User: A phenylalanine in a strand of the Sphingomonas gene transfer agent protein offers its backbone to the first residue of a 63-residue minibinder. What surrounds that contact?

Target sequence: MATSAKEAVEAAIYEALSSSVTVARVYQDVPEDAPYPLVIIGDMSSARLPGKEPSRDRIVTVHIITLVEASERAPLLALLAQVDAALDGETLHQPGWTIVGAFENDDAVLGDDGDYSGVSIFSFVALEG

Starting binder: SIERLARRARRLLEEHPEIGREFRERYPDKFEERDPLTFFVYFIRFIKNSPPEFREFIRERLQ

Computed backbone of the complex, before any changes:
Amino acid sequence: MATSAKEAVEAAIYEALSSSVTVARVYQDVPEDAPYPLVIIGDMSSARLPGKEPSRDRIVTVHIITLVEASERAPLLALLAQVDAALDGETLHQPGWTIVGAFENDDAVLGDDGDYSGVSIFSFVALEG
Amino acid sequence: SIERLARRARRLLEEHPEIGREFRERYPDKFEERDPLTFFVYFIRFIKNSPPEFREFIRERLQ
Repeated sequence: MATSAKEAVEAAIYEALSSSVTVARVYQDVPEDAPYPLVIIGDMSSARLPGKEPSRDRIVTVHIITLVEASERAPLLALLAQVDAALDGETLHQPGWTIVGAFENDDAVLGDDGDYSGVSIFSFVALEG
Repeated sequence: SIERLARRARRLLEEHPEIGREFRERYPDKFEERDPLTFFVYFIRFIKNSPPEFREFIRERLQ
């Protein structure tokens, strides 16, 4: 069976972030002892695109999570900017898919355990063919 | 956001009438599309089927 829109988007994001964000390791599944800083491809949800014909084309919403050591707010902001630049307005390719990402918003959050994290939300238009 | 990219894409077509003309020829009713997502989907389809130098020009300016 052909790759789904979610699968294609995840692979495309991994490649783009791994290429462009060299100061952090990029994960879909985080190892227990992953060193900081790190970037996580988080929640994904998909919806149909407007149109009349049945298709596998989707808009996929993705949360990208960034983690840095405590008290490293300035490095977190820089990392958020790198994630933004790697994906916003970029055309990404996977076999059988053309994908364009759009930045929606980001935020920096101090967690309960004192870790500083960022959350970036992107929408990806994924067109099969 | 998709809305911002769609506005930028529309502006690019307007600023480059030769490209805009090609878009209108390919998709006669989509240049006037009010829904940003629908317009953007057709814009991506247009770019996807354009010559490489065209795609690079647009990619550079879509930001």

Expert: Beside that residue, the target's F103, the binder's first helix lies against target D88, G89 and A102. Its third helix covers a hydrophobic surface that includes target L49, V100 and L127. All structures and outcomes here are computed, with no measurement to confirm them. Each step mutates the parent sequence, meaning the best binder so far.

User: How do L5V and V41L together alter the interaction?

Expert: The predicted interaction is greatly diminished. In the parent, L5 in helix 1 rests on target G89 and A102, while V41 in helix 3 meets target L49. The variant has no reliable placement, so neither mutation can be singled out.

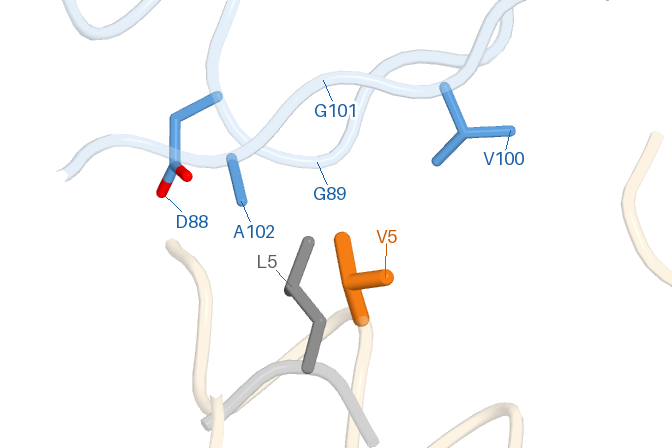
L5V near target G89 and A102, with the old side chain gray, the new one orange and target residues blue. In every panel, a dashed line is a polar contact in that particular model; a bond that most other predictions lack is treated as absent in the text.

User: Is binding lost with L37F?

Expert: Yes, predicted binding declines sharply. L37 in helix 3 fits against target L49, P50 and I59. Phenylalanine is also hydrophobic, but its ring may be too bulky there, and the binder's position becomes uncertain.

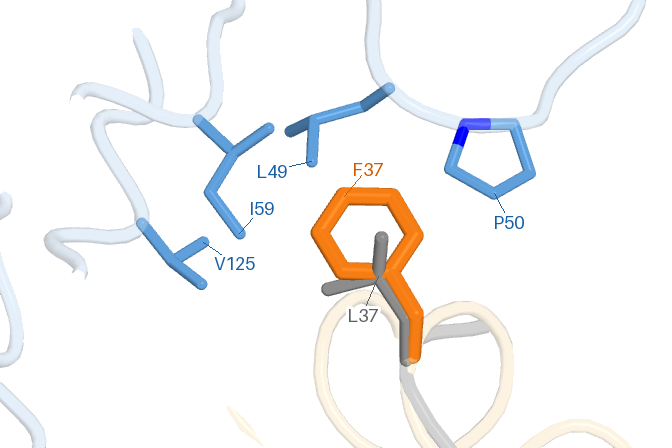
L37F laid onto the parent's pose, beside target L49, P50 and I59.

User: Does L5I weaken binding?

Expert: Yes, it does in the prediction, which no longer settles on a binding arrangement. Isoleucine matches leucine in size but branches nearer the backbone, which may suit the surface at target G89 and A102 less well.

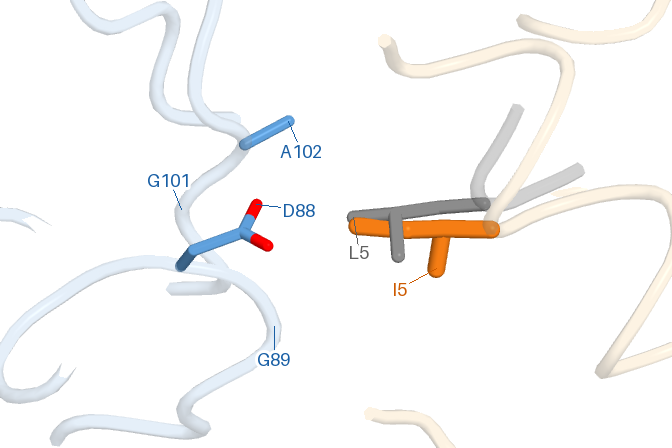
L5I beside target D88, G89 and A102.

User: Is R4D a gain or a loss for binding?

Expert: A predicted loss. R4 in helix 1 forms a salt bridge with target D88. Aspartate would put two negative charges together, a plausible reason why this variant cannot be placed with confidence.

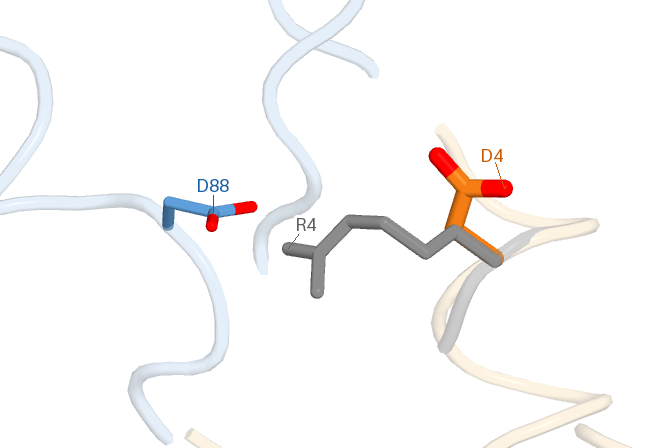
R4D opposite target D88.

User: What does R45A do to the interaction?

Expert: The modelled interaction is diminished. R45 in helix 3 pairs with the negative charge of target D57. Alanine has neither the reach nor the charge for that salt bridge, and no dependable complex emerges.

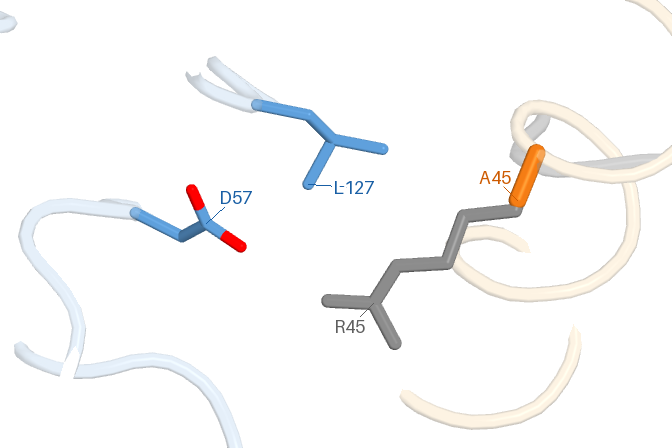
R45A overlaid on the parent's pose, near target D57 and L127.

User: Is binding lost with I2L?

Expert: No, it is predicted to be preserved at about the same level, so the parent sequence stays. I2 in helix 1 touches target A102, and leucine also reaches target S123 and V125. Meanwhile, binder L37 loses target L49, perhaps offsetting the added packing.

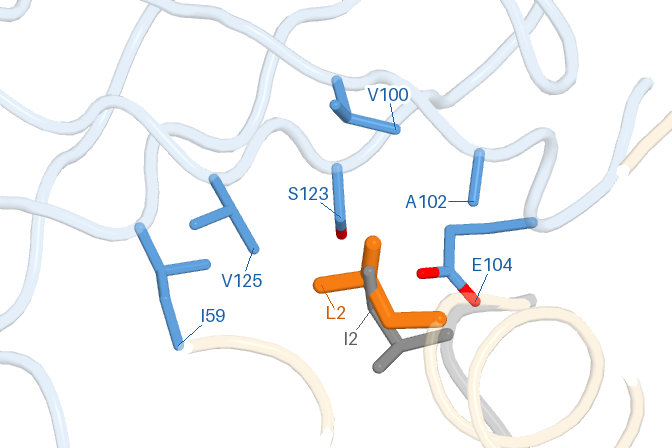
I2L among target A102, S123 and V125.

User: Does L5R with D35A weaken binding?

Expert: Yes, severely, according to the prediction, and the docking is unresolved. Arginine brings a long, charged chain to where L5 meets target G89 and A102, while the loop residue D35 only grazes target P50. That makes L5R the likelier cause, though this step does not separate them.

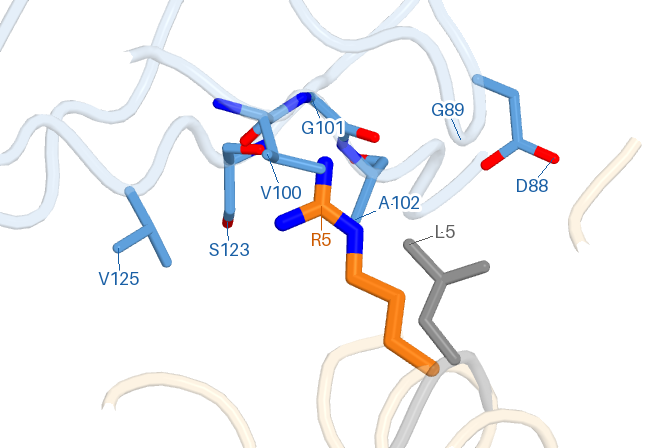
L5R superimposed on the parent's pose, near target G89, V100 and A102.

User: Is I44L a gain or a loss?

Expert: A large predicted gain, and I44L enters the parent sequence. In helix 3, isoleucine contacts target V100 and L127, whereas leucine contacts V100 and V125. Moving the branch outward may seat the side chain better between those valines. Binder K48 also loses its hydrogen bond to the backbone of target G129, so the contacts alone do not explain the size of the gain.

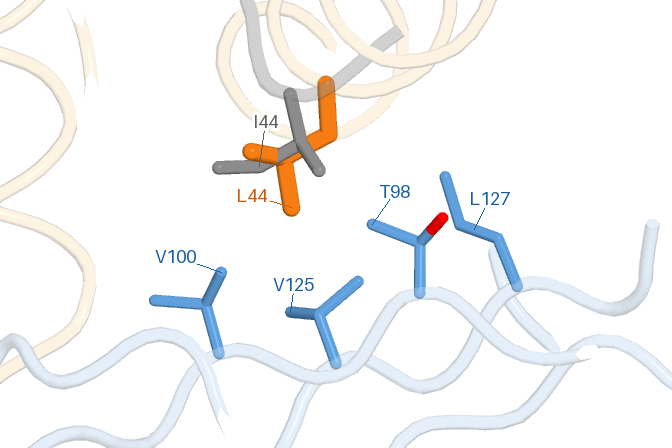
I44L against target V100, V125 and L127.

User: How does I47Y alter the interaction?

Expert: It leaves the computed interaction essentially unaltered and is not kept. Neither side chain makes a lasting target contact from this helix 3 position. Elsewhere, binder R45 gains a hydrogen bond to the backbone of target P50, while binder R59 and Q63 let go of target T91 and E90, respectively.

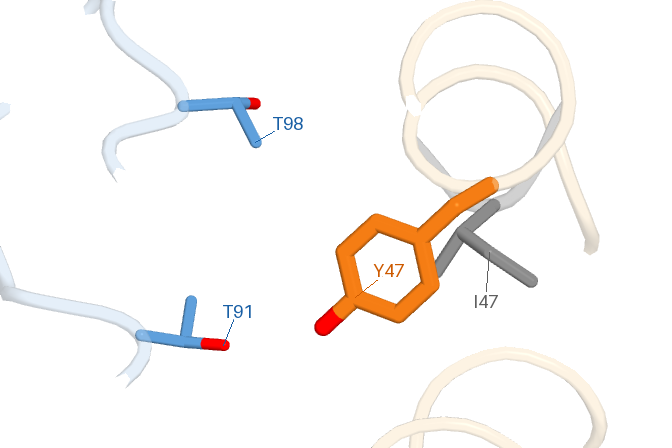
I47Y near target T91 and T98.

User: Is binding lost with S1R?

Expert: Yes, expected binding falls steeply, with no trustworthy pose remaining. S1 makes the backbone-to-backbone hydrogen bond with target F103. Arginine could in principle do the same, so its bulk or charge may be the difficulty.

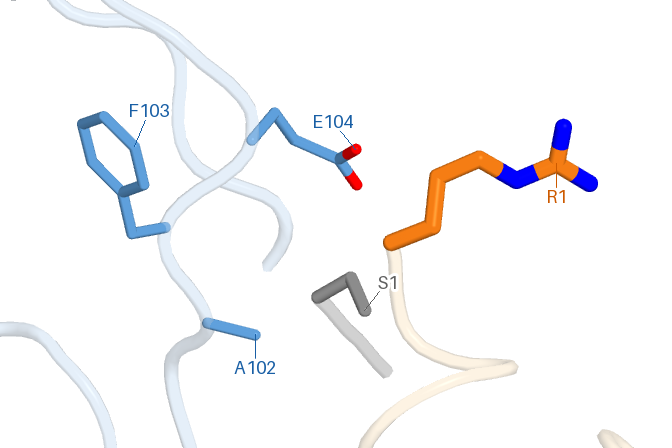
S1R beside target A102, F103 and E104.

User: Do L5N and V41W weaken binding?

Expert: Yes, greatly, in the prediction. Asparagine puts a polar amide where L5 meets target G89 and A102, and tryptophan puts a large ring where V41 meets target L49. Either could account for the binder no longer finding a clear position.

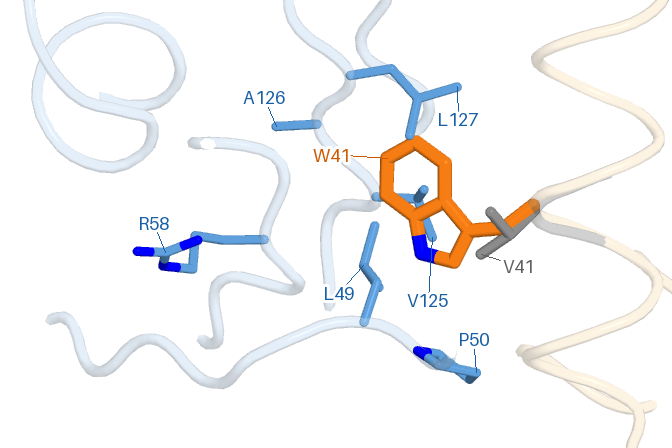
V41W laid onto the parent's pose, near target L49, P50 and L127.

User: Is L37Y with V41W a gain or a loss?

Expert: A heavy predicted loss. L37 and V41 sit a helical turn apart and share target L49, with L37 also touching target P50 and I59. Two large aromatics may overcrowd that patch, although the variant's structure is too uncertain to show it.

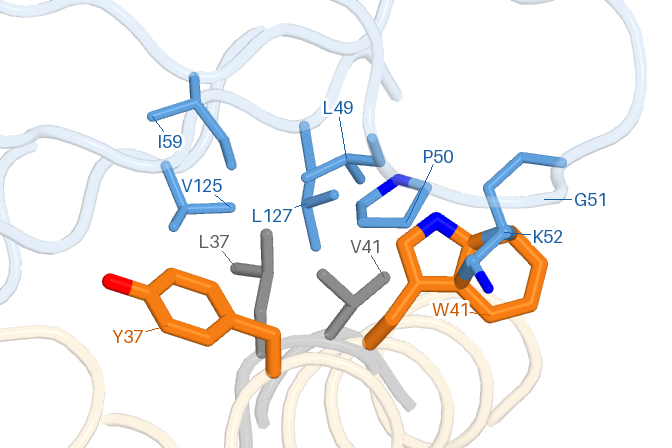
L37Y and V41W around target L49, P50 and I59.

User: How do K48G and Q63R alter the interaction?

Expert: The modelled interaction is much diminished. K48 in helix 3 lies against target T98 and hydrogen bonds to the backbone of target E128. Glycine keeps neither contact and may loosen the helix. At the binder's end, Q63R gives up touching target G89 and trades a hydrogen bond to target E90 for packing and a salt bridge. This pair alone cannot apportion the loss.

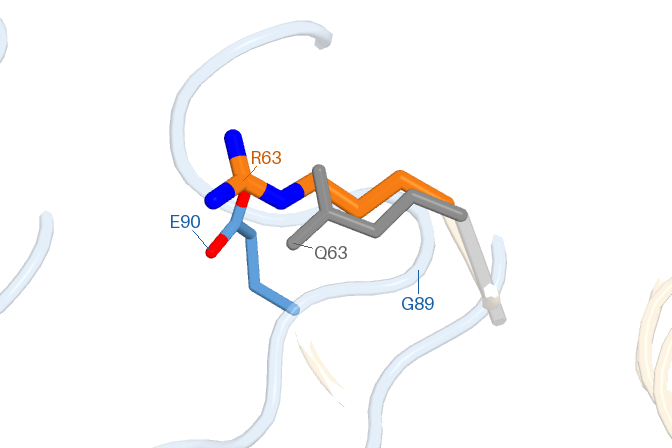
Q63R beside target G89 and E90.

User: Does L5F weaken binding?

Expert: Yes, predicted binding is far weaker. The ring keeps leucine's contacts with target G89 and A102 and adds D88. However, binder F40, K48 and R59 lose their packing against target V125, T98 and T91, respectively. Extra bulk at one position may shift the rest of the binder out of place.

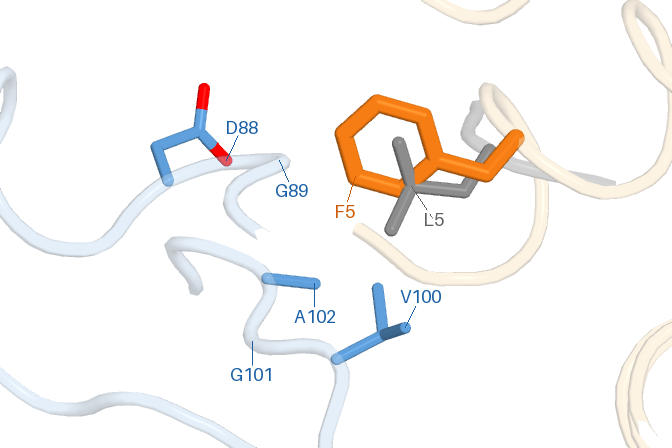
L5F against target D88, G89 and A102.

User: Is Q63R alone a gain or a loss?

Expert: A predicted gain, and it joins I44L in the parent sequence. Glutamine touches target G89 and hydrogen bonds to E90. Arginine lies along target E90, forms a salt bridge with it, and hydrogen bonds to the backbones of target A85 and D88. A positive charge seems to suit this acidic edge, which points to K48G as the source of the earlier pair's loss.

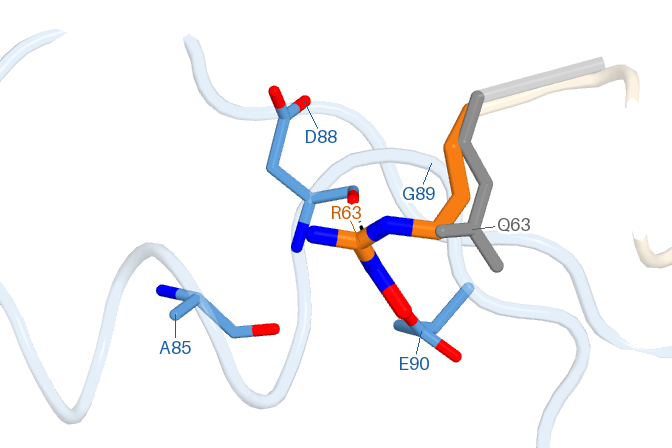
Q63R with target A85, D88 and E90.

User: How does R45L change the interaction?

Expert: The computed interaction is greatly diminished, and the pose becomes unreliable. In this parent, R45 forms salt bridges with target E53 and D57. Leucine, like alanine, cannot supply them, suggesting that the position depends on a long, positively charged side chain.

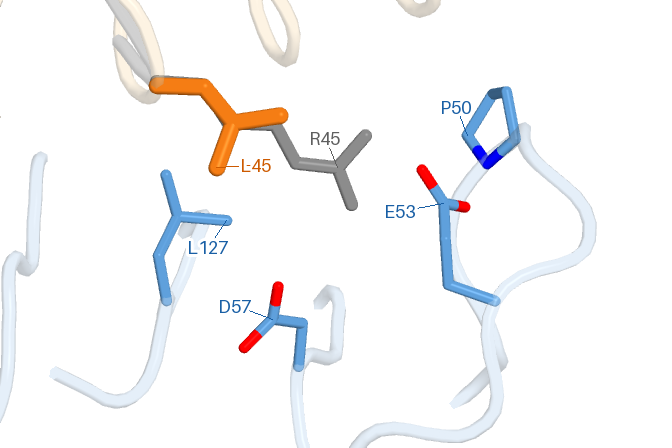
R45L overlaid on the parent's pose, near target E53, D57 and L127.

User: Is binding lost with I47Y and K48Q together?

Expert: No, predicted binding improves, and both enter the parent sequence. Y47 settles on target T91 and T98, where isoleucine has no stable contact. Q48 keeps lysine's contacts with target T98, L127 and E128, adding hydrogen bonds to T98 and the G129 backbone. Binder L37 and L44 also pick up target L49 and L127, respectively, and binder R45 bonds to the target's E128 backbone. I47Y alone is neutral in an earlier parent and K48Q has no separate test, so the credit goes to the pair.

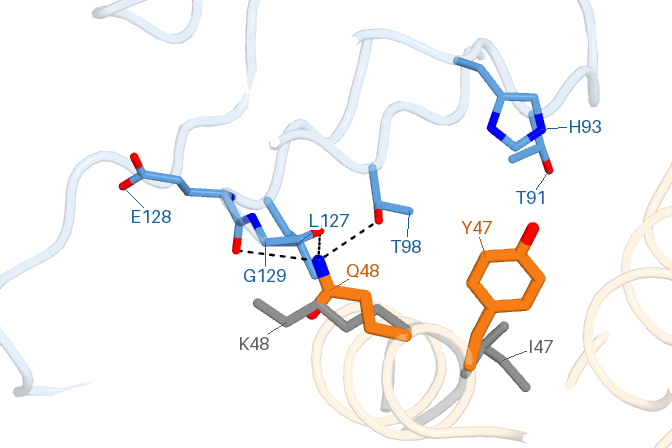
I47Y and K48Q near target T91, T98, E128 and G129.

User: Do S1M and Q48A weaken binding?

Expert: Yes, by a wide predicted margin. M1 retains the backbone hydrogen bond with target F103. A48 only brushes target T98, losing the packing against L127 and the hydrogen bonds to T98, E128 and G129. The contacts point toward Q48A, but S1M may contribute.

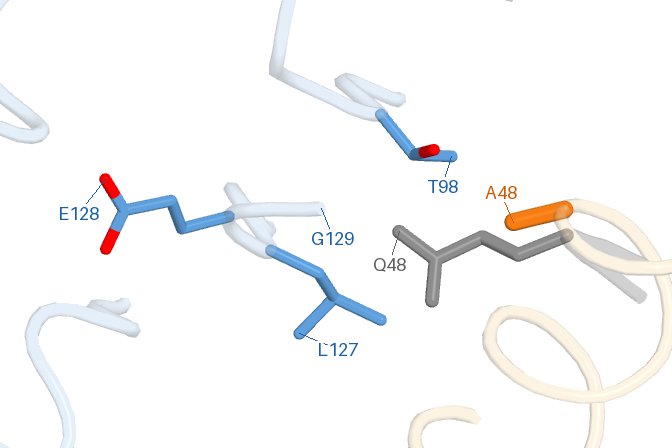
Q48A near target T98, L127, E128 and G129.

User: Which design ranks highest overall?

Expert: The one carrying I44L, I47Y, K48Q and Q63R. It is predicted to bind far better than the starting binder, with a confidently modelled interface.

Its sequence: SIERLARRARRLLEEHPEIGREFRERYPDKFEERDPLTFFVYFLRFYQNSPPEFREFIRERLR

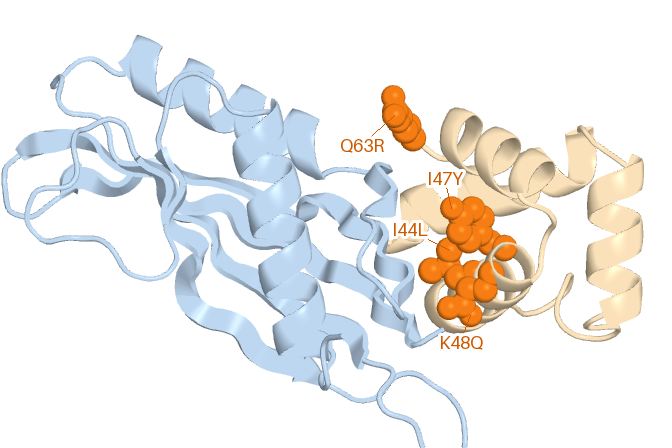
The final complex, with the target pale blue, the binder pale orange and the side chains that differ from the start as orange spheres.

User: What does this target want from a binder?

Expert: The predictions favor a closely fitted hydrophobic center. Binder F40 and L44 cover target V100 and V125, with leucine preferred to isoleucine at 44, while binder L37 and V41 meet the patch around target L49. In helix 1, leucine at 5 suits target G89 and A102, and position 2 accepts isoleucine or leucine. Serine is the favored residue at position 1, against the backbone of target F103.

Around that center, the predictions favor arginines at binder positions 4, 45 and 63, facing target D88, D57 and E90, respectively. They also favor tyrosine at 47 together with glutamine at 48, covering target T91 and T98 and hydrogen bonding to the target's C-terminal backbone.

They disfavor aromatics at binder positions 5 and 37, isoleucine at 5, arginine at 1, and removing the positive charge at 4 or 45. Larger residues at 41 and very small ones at 48 also look unfavorable, though that evidence comes only from paired mutations.